Target, the bacterial large ribosomal subunit protein bL12: MVTEKKSKKETKSDGGVAVAEMGDKVSQAVELIENMSVLELSELSKTLQDKFGVQAAMPMAAAAPAGGGKGAAVVAEEKTDFTVMLQSTGDKKIQVIKVVRELTGLGLKEAKDLVDGAPKPIREGIPRDEAESLKAKLVEAGATVEIK

Starting design, a 66-residue minibinder: SHNYTADELRAITYILFAAVDTADRRLREAARRDPDGPITRLARETVRSFEVLAAVMIDREAAALQ

The two are predicted to dock like this:
């Protein structure tokens, strides 16, 4: 009686564990990062820059410089002492930070700090038309804004 | 050449903001002890590196939502 030698048979996908745990991994990644040292954070940033192709200067950030035409900002009609107050950011904090950075020219960290510290003034001493334009952009991003 | 979805970019951006916050905290701690020390310089460079990453990912997320 001869016992058969088993052939390779592994064409078997058991229950499939594809890509299912994305949300849990995001939470774990945040916890890992929050516990990292400066050296570990430095290595992580370099690795991510390589993976995302970000090592060049920020070429996509060329949006603001070209808009320096300032056509209407100088025109004073009724009152030019309006203040745009950021009251809250809702669930779209990241998008609000992007808009605040573009509108104020602040660095990303400073824009994040401003948004985190709401309610805070974003711009002061501007015409009503400009204040309403800023408010509209911030509200579209998800912020709660008041003009004073 | 890898294209991420808007949801993936949003998750990456949240992670990167956690990294910015942590690196900034390390920078403040190091700067109190030795404002011009090597750890402080590394922390400062690291904050800027994560800020660049986050800015790029925010722009990519906005483009993916368009």
């Amino acid at each position: 009686m001869v016992t058969e030698k088993k052939s390779k048979k592994e064409t078997k996908s058991d229950g499939g564990v594809a890509v299912a745990e994305m949300g849990d991994k995001v939470s774990q990644a945040v916890e890992l990062i929050e516990n990292m040292s400066v050296l570990e954070l430095s290595e992580l940033s370099k690795t991510l820059q390589d993976k995302f192709g970000v090592q060049a200067a920020m070429p996509m950030a060329a949006a603001a410089p070209a808009g320096g035409g300032k056509g209407a900002a100088v025109v004073a009609e009724e009152k030019t002492d309006f203040t745009v107050m950021l009251q809250s950011t809702g669930d779209k904090k990241i998008q609000v930070i992007k808009v605040v950075r573009e509108l104020t020219g602040l660095g990303l960290k400073e824009a994040k700090d401003l948004v985190d510290g709401a309610p805070k003034p974003i711009r002061e001493g501007i015409p009503r038309d400009e204040a309403e334009s800023l408010k509209a952009k911030l509200v579209e991003a998800g912020a709660t804004v008041e003009i004073k | 050449s890898h294209n991420y979805t808007a949801d993936e970019l949003r998750a990456i951006t949240y992670i990167l903001f956690a990294a910015v916050d942590t690196a900034d905290r390390r920078l403040r701690e190091a700067a109190r002890r030795d404002p011009d020390g090597p750890i402080t310089r590394l922390a400062r460079e690291t904050v800027r590196s994560f800020e660049v990453l986050a800015a790029v990912m925010i722009d990519r997320e906005a483009a993916a939502l368009q």

The binder's two helices meet a largely nonpolar stretch of the target from V26 to V54, and another patch around I94, L108 and K112. All structures and outcomes here are computed predictions, untested by experiment. Each mutant carries swaps in the binder and is compared with the baseline, the best design so far.

## Mutant 1: Along helix 2

What do V47->K, L53->M and M57->H do together? V47 has no stable contact, L53 rests against target S45, L48, Q49 and V54, and M57 meets target F52.

Prediction: The modelled interface deteriorates. M53 and H57 keep their partners and K47 finds none, but binder Y4 and R60 lose hold of target F52. No single swap can be blamed.

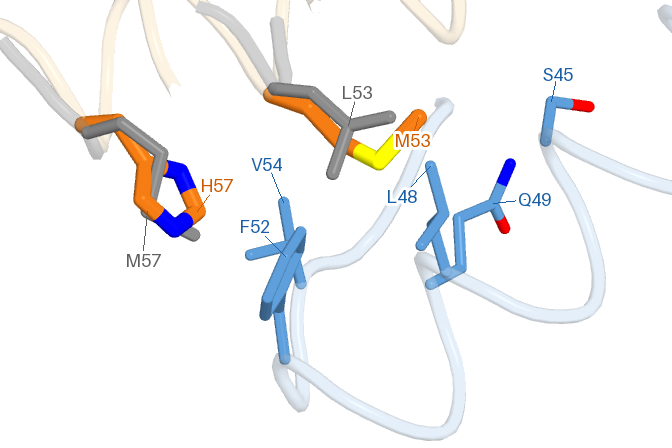
L53->M and M57->H near target L48, F52 and V54, with old side chains gray, new ones orange and the target blue. Throughout, dashed lines are the polar contacts of just the one model drawn; the text follows the consensus of the predictions, so the two can differ.

## Mutant 2: Two alanines

What happens with A55->M and A62->L? A55 grazes target R101 and L108, while A62 has no regular partner.

Prediction: The effect is neutral, so the baseline stays. M55 leans on target R101 and L62 reaches nothing, so the extra bulk apparently adds little.

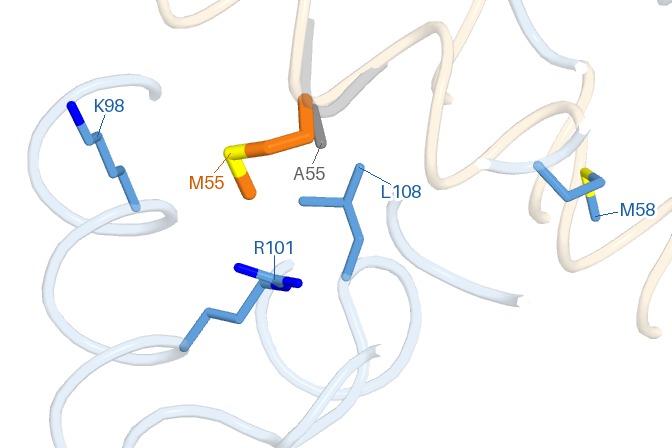
A55->M near target R101 and L108.

## Mutant 3: Two acids

How do E51->A and D59->H fare? E51 brushes target L108, and D59 brushes target K98.

Prediction: The modelled interface is about as good as before. The binder shifts and neither new residue holds a contact, suggesting that these acids contribute little at this stage.

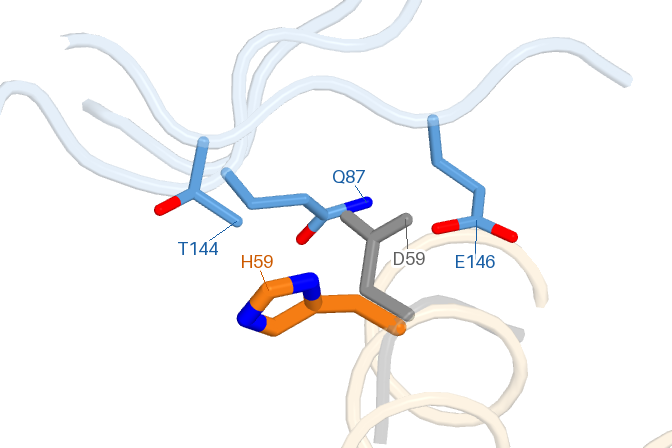
D59->H near target Q87, T144 and E146, with the old binder overlaid on the new pose.

## Mutant 4: Position 53

What does L53->M do alone, where leucine lies against target S45, L48, Q49 and V54?

Prediction: Modelled binding is essentially unchanged. Methionine, similarly sized and nonpolar, keeps the same partners.

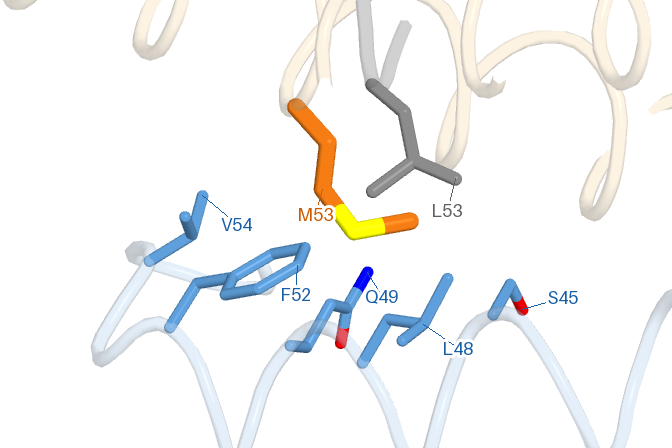
L53->M among target S45, L48, Q49 and V54.

## Mutant 5: One swap per helix

What about R26->G with V52->Y? R26 hydrogen-bonds to the backbone of target E34 and M36 and lies against V38. V52 skims target V54 and M58.

Prediction: The pair is predicted to diminish binding. Y52 settles on target V54 and hydrogen-bonds to the M58 backbone, but G26 retains only a glancing contact with V38. Losing arginine's hydrogen bonds may outweigh the gain.

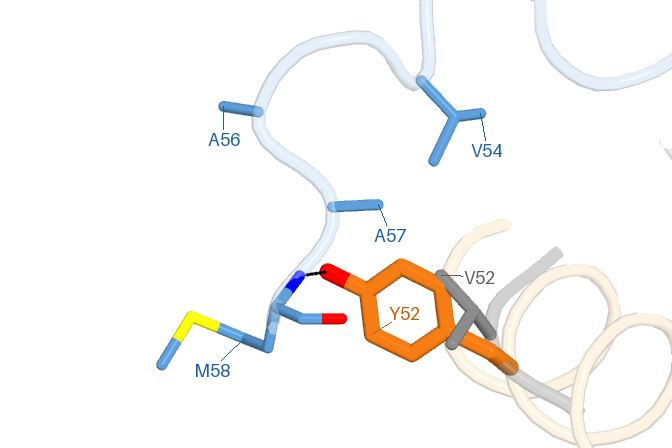
V52->Y near target V54 and M58.

## Mutant 6: Alternating positions

How do L53->M, A55->M and M57->H combine? L53 sits by target S45, L48, Q49 and V54, A55 grazes R101 and L108, and M57 touches F52.

Prediction: There is no clear change. M53 and H57 preserve their contacts, while M55 reaches target I94 and K112. Histidine at 57 seems tolerable in this setting.

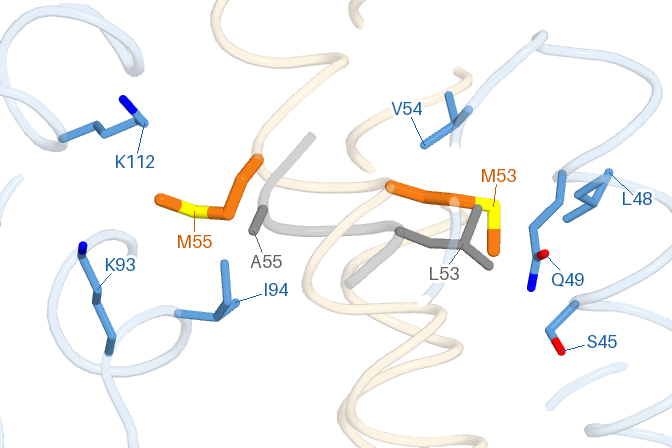
L53->M and A55->M with target L48, V54, I94 and K112.

## Mutant 7: Trading bulk

What follows from L16->A and A18->V? L16 lightly touches target L48, and A18 sits against target V30.

Prediction: The effect is negative. V18 adds target E34, but A16 loses its contact and binder L53 leaves target S45. Trimming leucine may loosen the packing, or branched valine may suit the helix poorly.

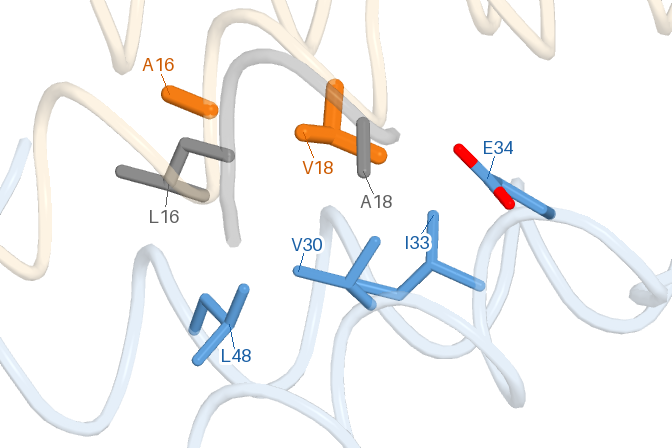
A18->V and L16->A near target V30, E34 and L48.

## Mutant 8: Positions 17 and 55

What do F17->T and A55->L bring? F17 nestles among target I94, I97, L108 and K112, while A55 only skirts R101 and L108.

Prediction: The modelled interface holds level. T17 has no lasting contact, but L55 takes over target I94, I97 and K112. Leucine plausibly compensates, covering the same patch from the other helix.

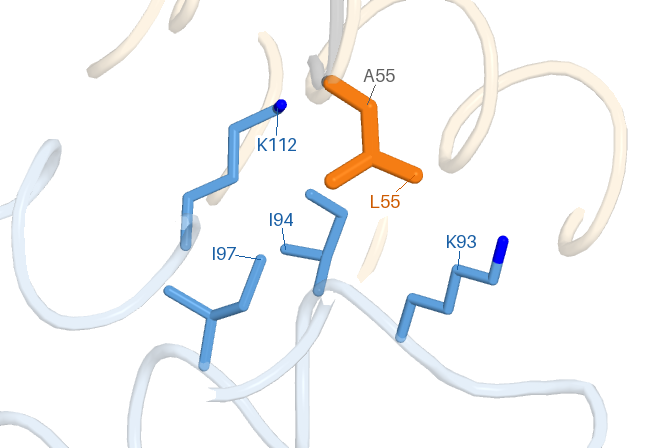
A55->L near target I94, I97 and K112, with the old binder overlaid on the new pose.

## Mutant 9: Three on helix 2

How does the binder take I39->L, S49->A and L53->F? I39 touches target V38, S49 hydrogen-bonds to target Q49, and L53 contacts S45, L48, Q49 and V54.

Prediction: Modelled binding diminishes. L39 keeps target V38, but A49 cannot make the hydrogen bond. F53 trades target S45 and Q49 for F52, which binder I12 loses. The missing bond or the rigid ring could be responsible.

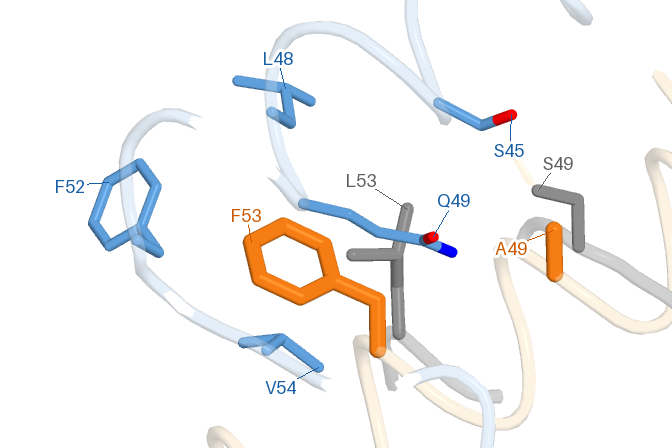
L53->F and S49->A near target L48, Q49, F52 and V54.

## Mutant 10: Position 61

What does E61->Y do, where glutamate only just reaches target I94?

Prediction: The modelled interface improves greatly, and this becomes the baseline. Y61 lies against target I94. A broad aromatic ring probably covers that nonpolar side chain much better than a charged carboxylate can.

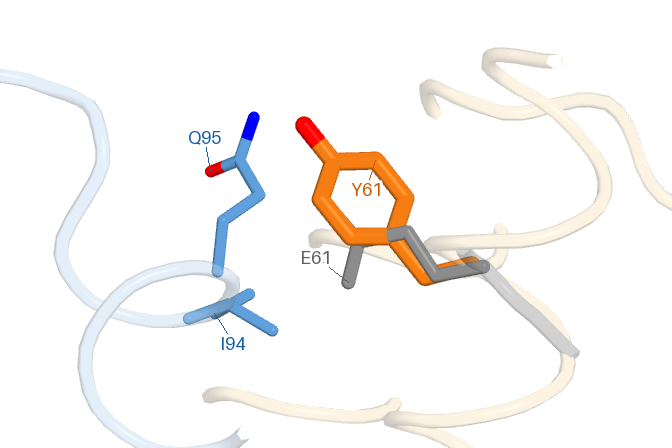
E61->Y beside target I94 and Q95.

## Mutant 11: Position 21

What comes of D21->T? In the new baseline, D21 forms salt bridges with target K109 and K112, although the like-charged D113 is close.

Prediction: The effect is negative, and the swap is dropped. T21 loses the salt bridges and merely brushes target K98. Attraction to the lysines apparently outweighs repulsion from D113.

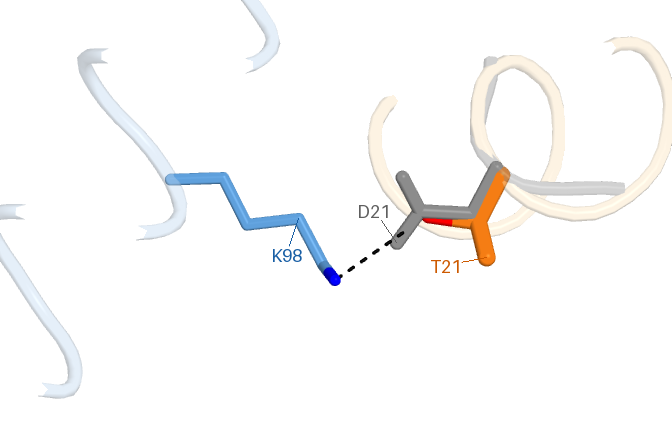
D21->T near target K98, with the old binder overlaid on the new pose.

## Mutant 12: Position 54

How does A54->M fare, with alanine resting on target L108?

Prediction: The modelled interface deteriorates sharply. M54 still touches target L108, and binder D24 and S49 even gain polar contacts with target K109 and S45. The contacts don't explain the loss, though room here may be limited.

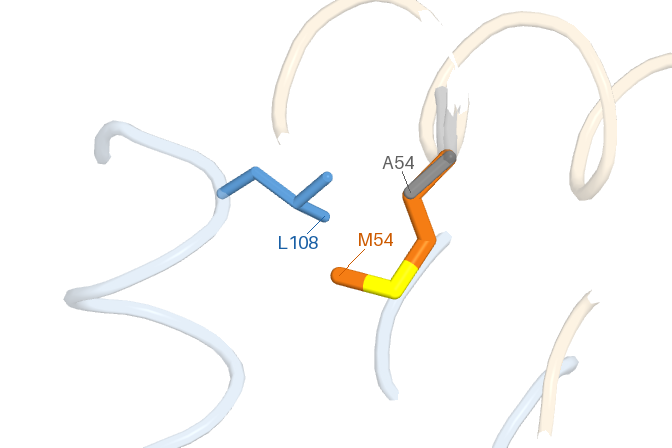
A54->M against target L108.

## Mutant 13: Position 23

What happens with A23->Y, where alanine makes faint contact with target L41?

Prediction: The effect is strongly negative. The binder can no longer be placed reliably, so its contacts are uncertain. Tyrosine may be too large for this spot.

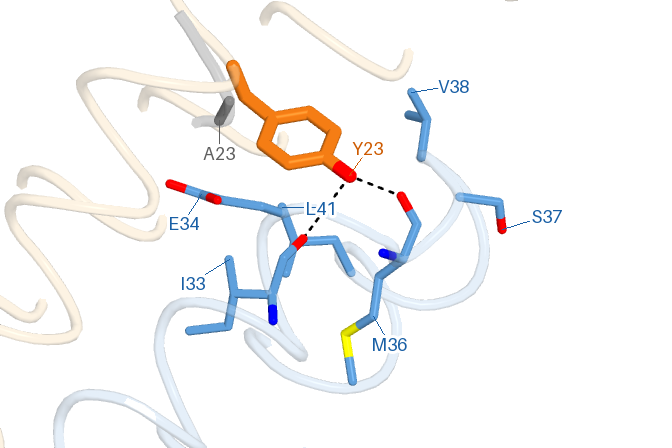
A23->Y near target I33, V38 and L41.

## Mutant 14: Positions 26 and 51

What do R26->P and E51->D do? R26 binds the backbone of target E34 and M36 and touches V38. E51 lies near the like-charged target E110.

Prediction: These swaps are predicted to diminish binding severely. D51 touches target L108 and hydrogen-bonds to its backbone, but P26 keeps only V38. Binder F17, I39 and L42 also lose contacts. Proline removes arginine's hydrogen bonds and may distort the helix, though its role isn't isolated.

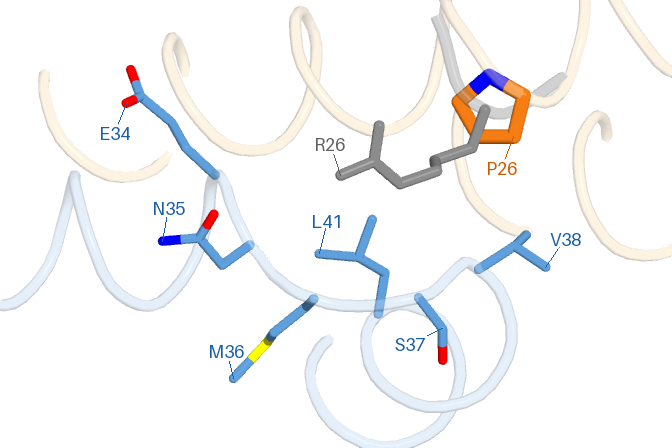
R26->P near target E34, M36 and V38.

## Mutant 15: A hydroxyl at 17

What is the effect of F17->Y, given that phenylalanine sits among target I94, I97, L108 and K112?

Prediction: Modelled binding drops steeply. Y17 holds no stable contact, and binder V20 and D21 lose target K109. The hydroxyl probably fits this patch poorly, and unlike in mutant 8, no leucine at 55 fills in.

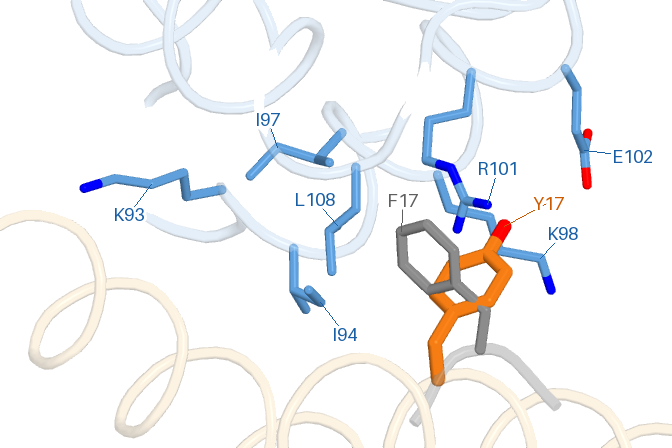
F17->Y near target I94, I97 and L108.

## Mutant 16: Positions 11 and 55

How do A11->D and A55->M work out? A11 touches target M22, and A55 grazes target R101 and L108.

Prediction: The pair is predicted to boost binding, and both swaps join the baseline. D11 meets target V26, while M55 rests on R101 and L108. That fuller packing may help, but earlier mutants with M55 were neutral, so credit is uncertain.

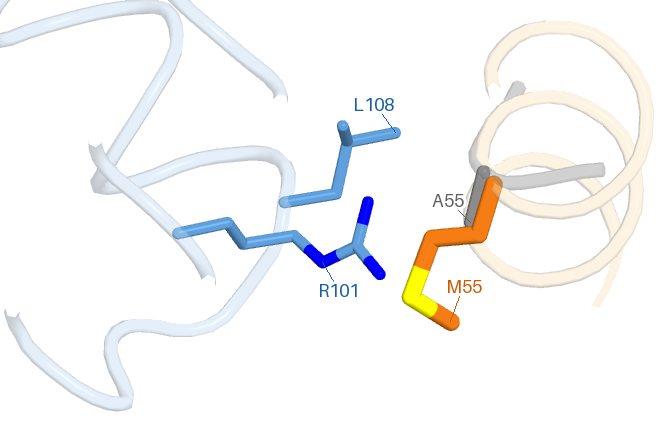
A55->M beside target R101 and L108.

## Mutant 17: Position 13

What does T13->V change, where threonine contacts target I94?

Prediction: The modelled interface deteriorates. V13 keeps target I94, but binder A54 loses L108. The shapes are similar, so threonine's hydroxyl may matter in a way the contacts don't reveal.

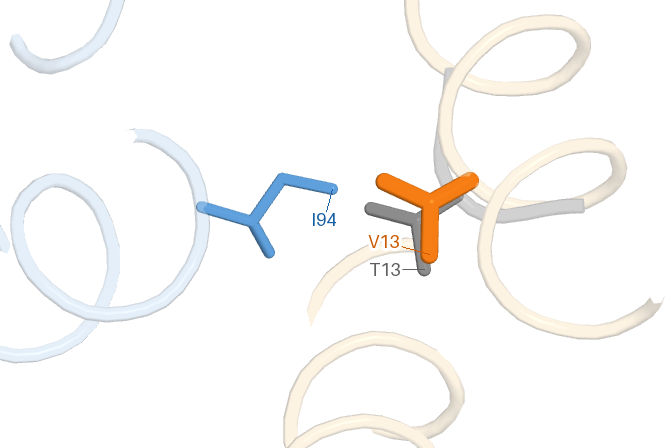
T13->V beside target I94.

## Mutant 18: Position 53 revisited

How does L53->M behave in this baseline, where leucine still meets target S45, L48, Q49 and V54?

Prediction: It makes no appreciable difference, and leucine stays. M53 keeps those partners and adds target F52, a reminder that extra contact need not improve a design.

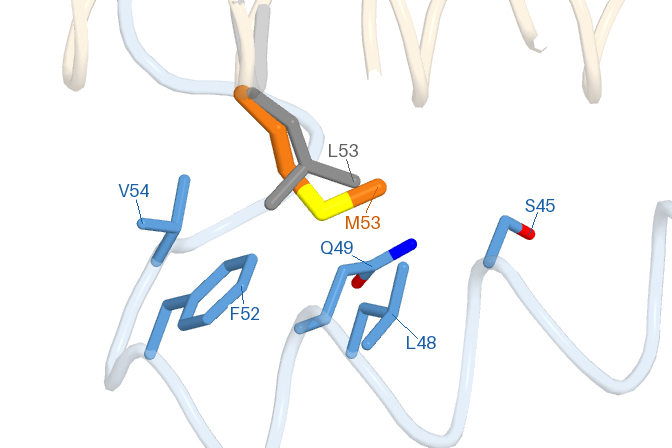
L53->M among target S45, L48, Q49, F52 and V54.

## Mutant 19: Positions 47, 55 and 57

What results from V47->K, M55->A and M57->H? V47 has no regular partner, M55 lies on target R101 and L108, and M57 touches target F52.

Prediction: The effect is positive, and all three swaps are kept. K47 reaches target K109, H57 keeps F52, and A55 just brushes R101. Binder V20 and V52 gain target L108 and A56, while L53 loses S45. K47 and H57 also appeared in the unfavorable mutant 1, so their value probably depends on context.

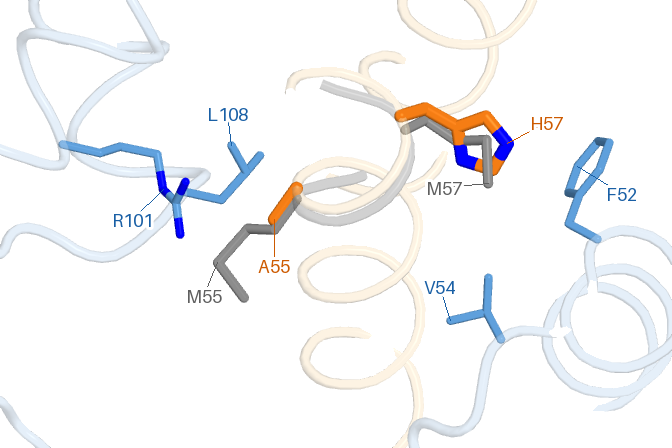
M55->A and M57->H with target F52, V54, R101 and L108.

## The resulting design

The best design overall is mutant 19: SHNYTADELRDITYILFAAVDTADRRLREAARRDPDGPITRLARETKRSFEVLAAVHIDRYAAALQ

It carries A11->D, V47->K, M57->H and E61->Y. Its modelled interface is confidently predicted and much better than the starting one.

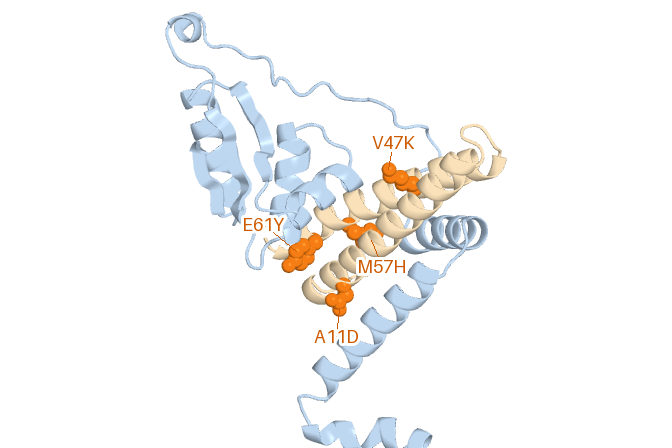
The final complex, with the target pale blue, the binder pale orange and the changed side chains as orange spheres.

## What bL12 wants

The predictions favor nonpolar cover around target I94, I97 and L108. Tyrosine at binder position 61 gives the only gain traceable to one swap. Phenylalanine suits position 17, and its loss is tolerated only alongside leucine at 55. On the target's other patch, binder F50 covers L41 and L44, while leucine or methionine at 53 covers L48 and V54.

Around this packing, the predictions favor aspartate at binder position 21 for target K109 and K112, and threonine over valine at 13. Arginine at 26, which binds the target backbone, also looks worth keeping, although it was only replaced alongside other swaps.

Binder positions 23 and 54 appear to need small side chains. The swaps to avoid most are tyrosine at 17 or 23, methionine at 54 and probably proline at 26.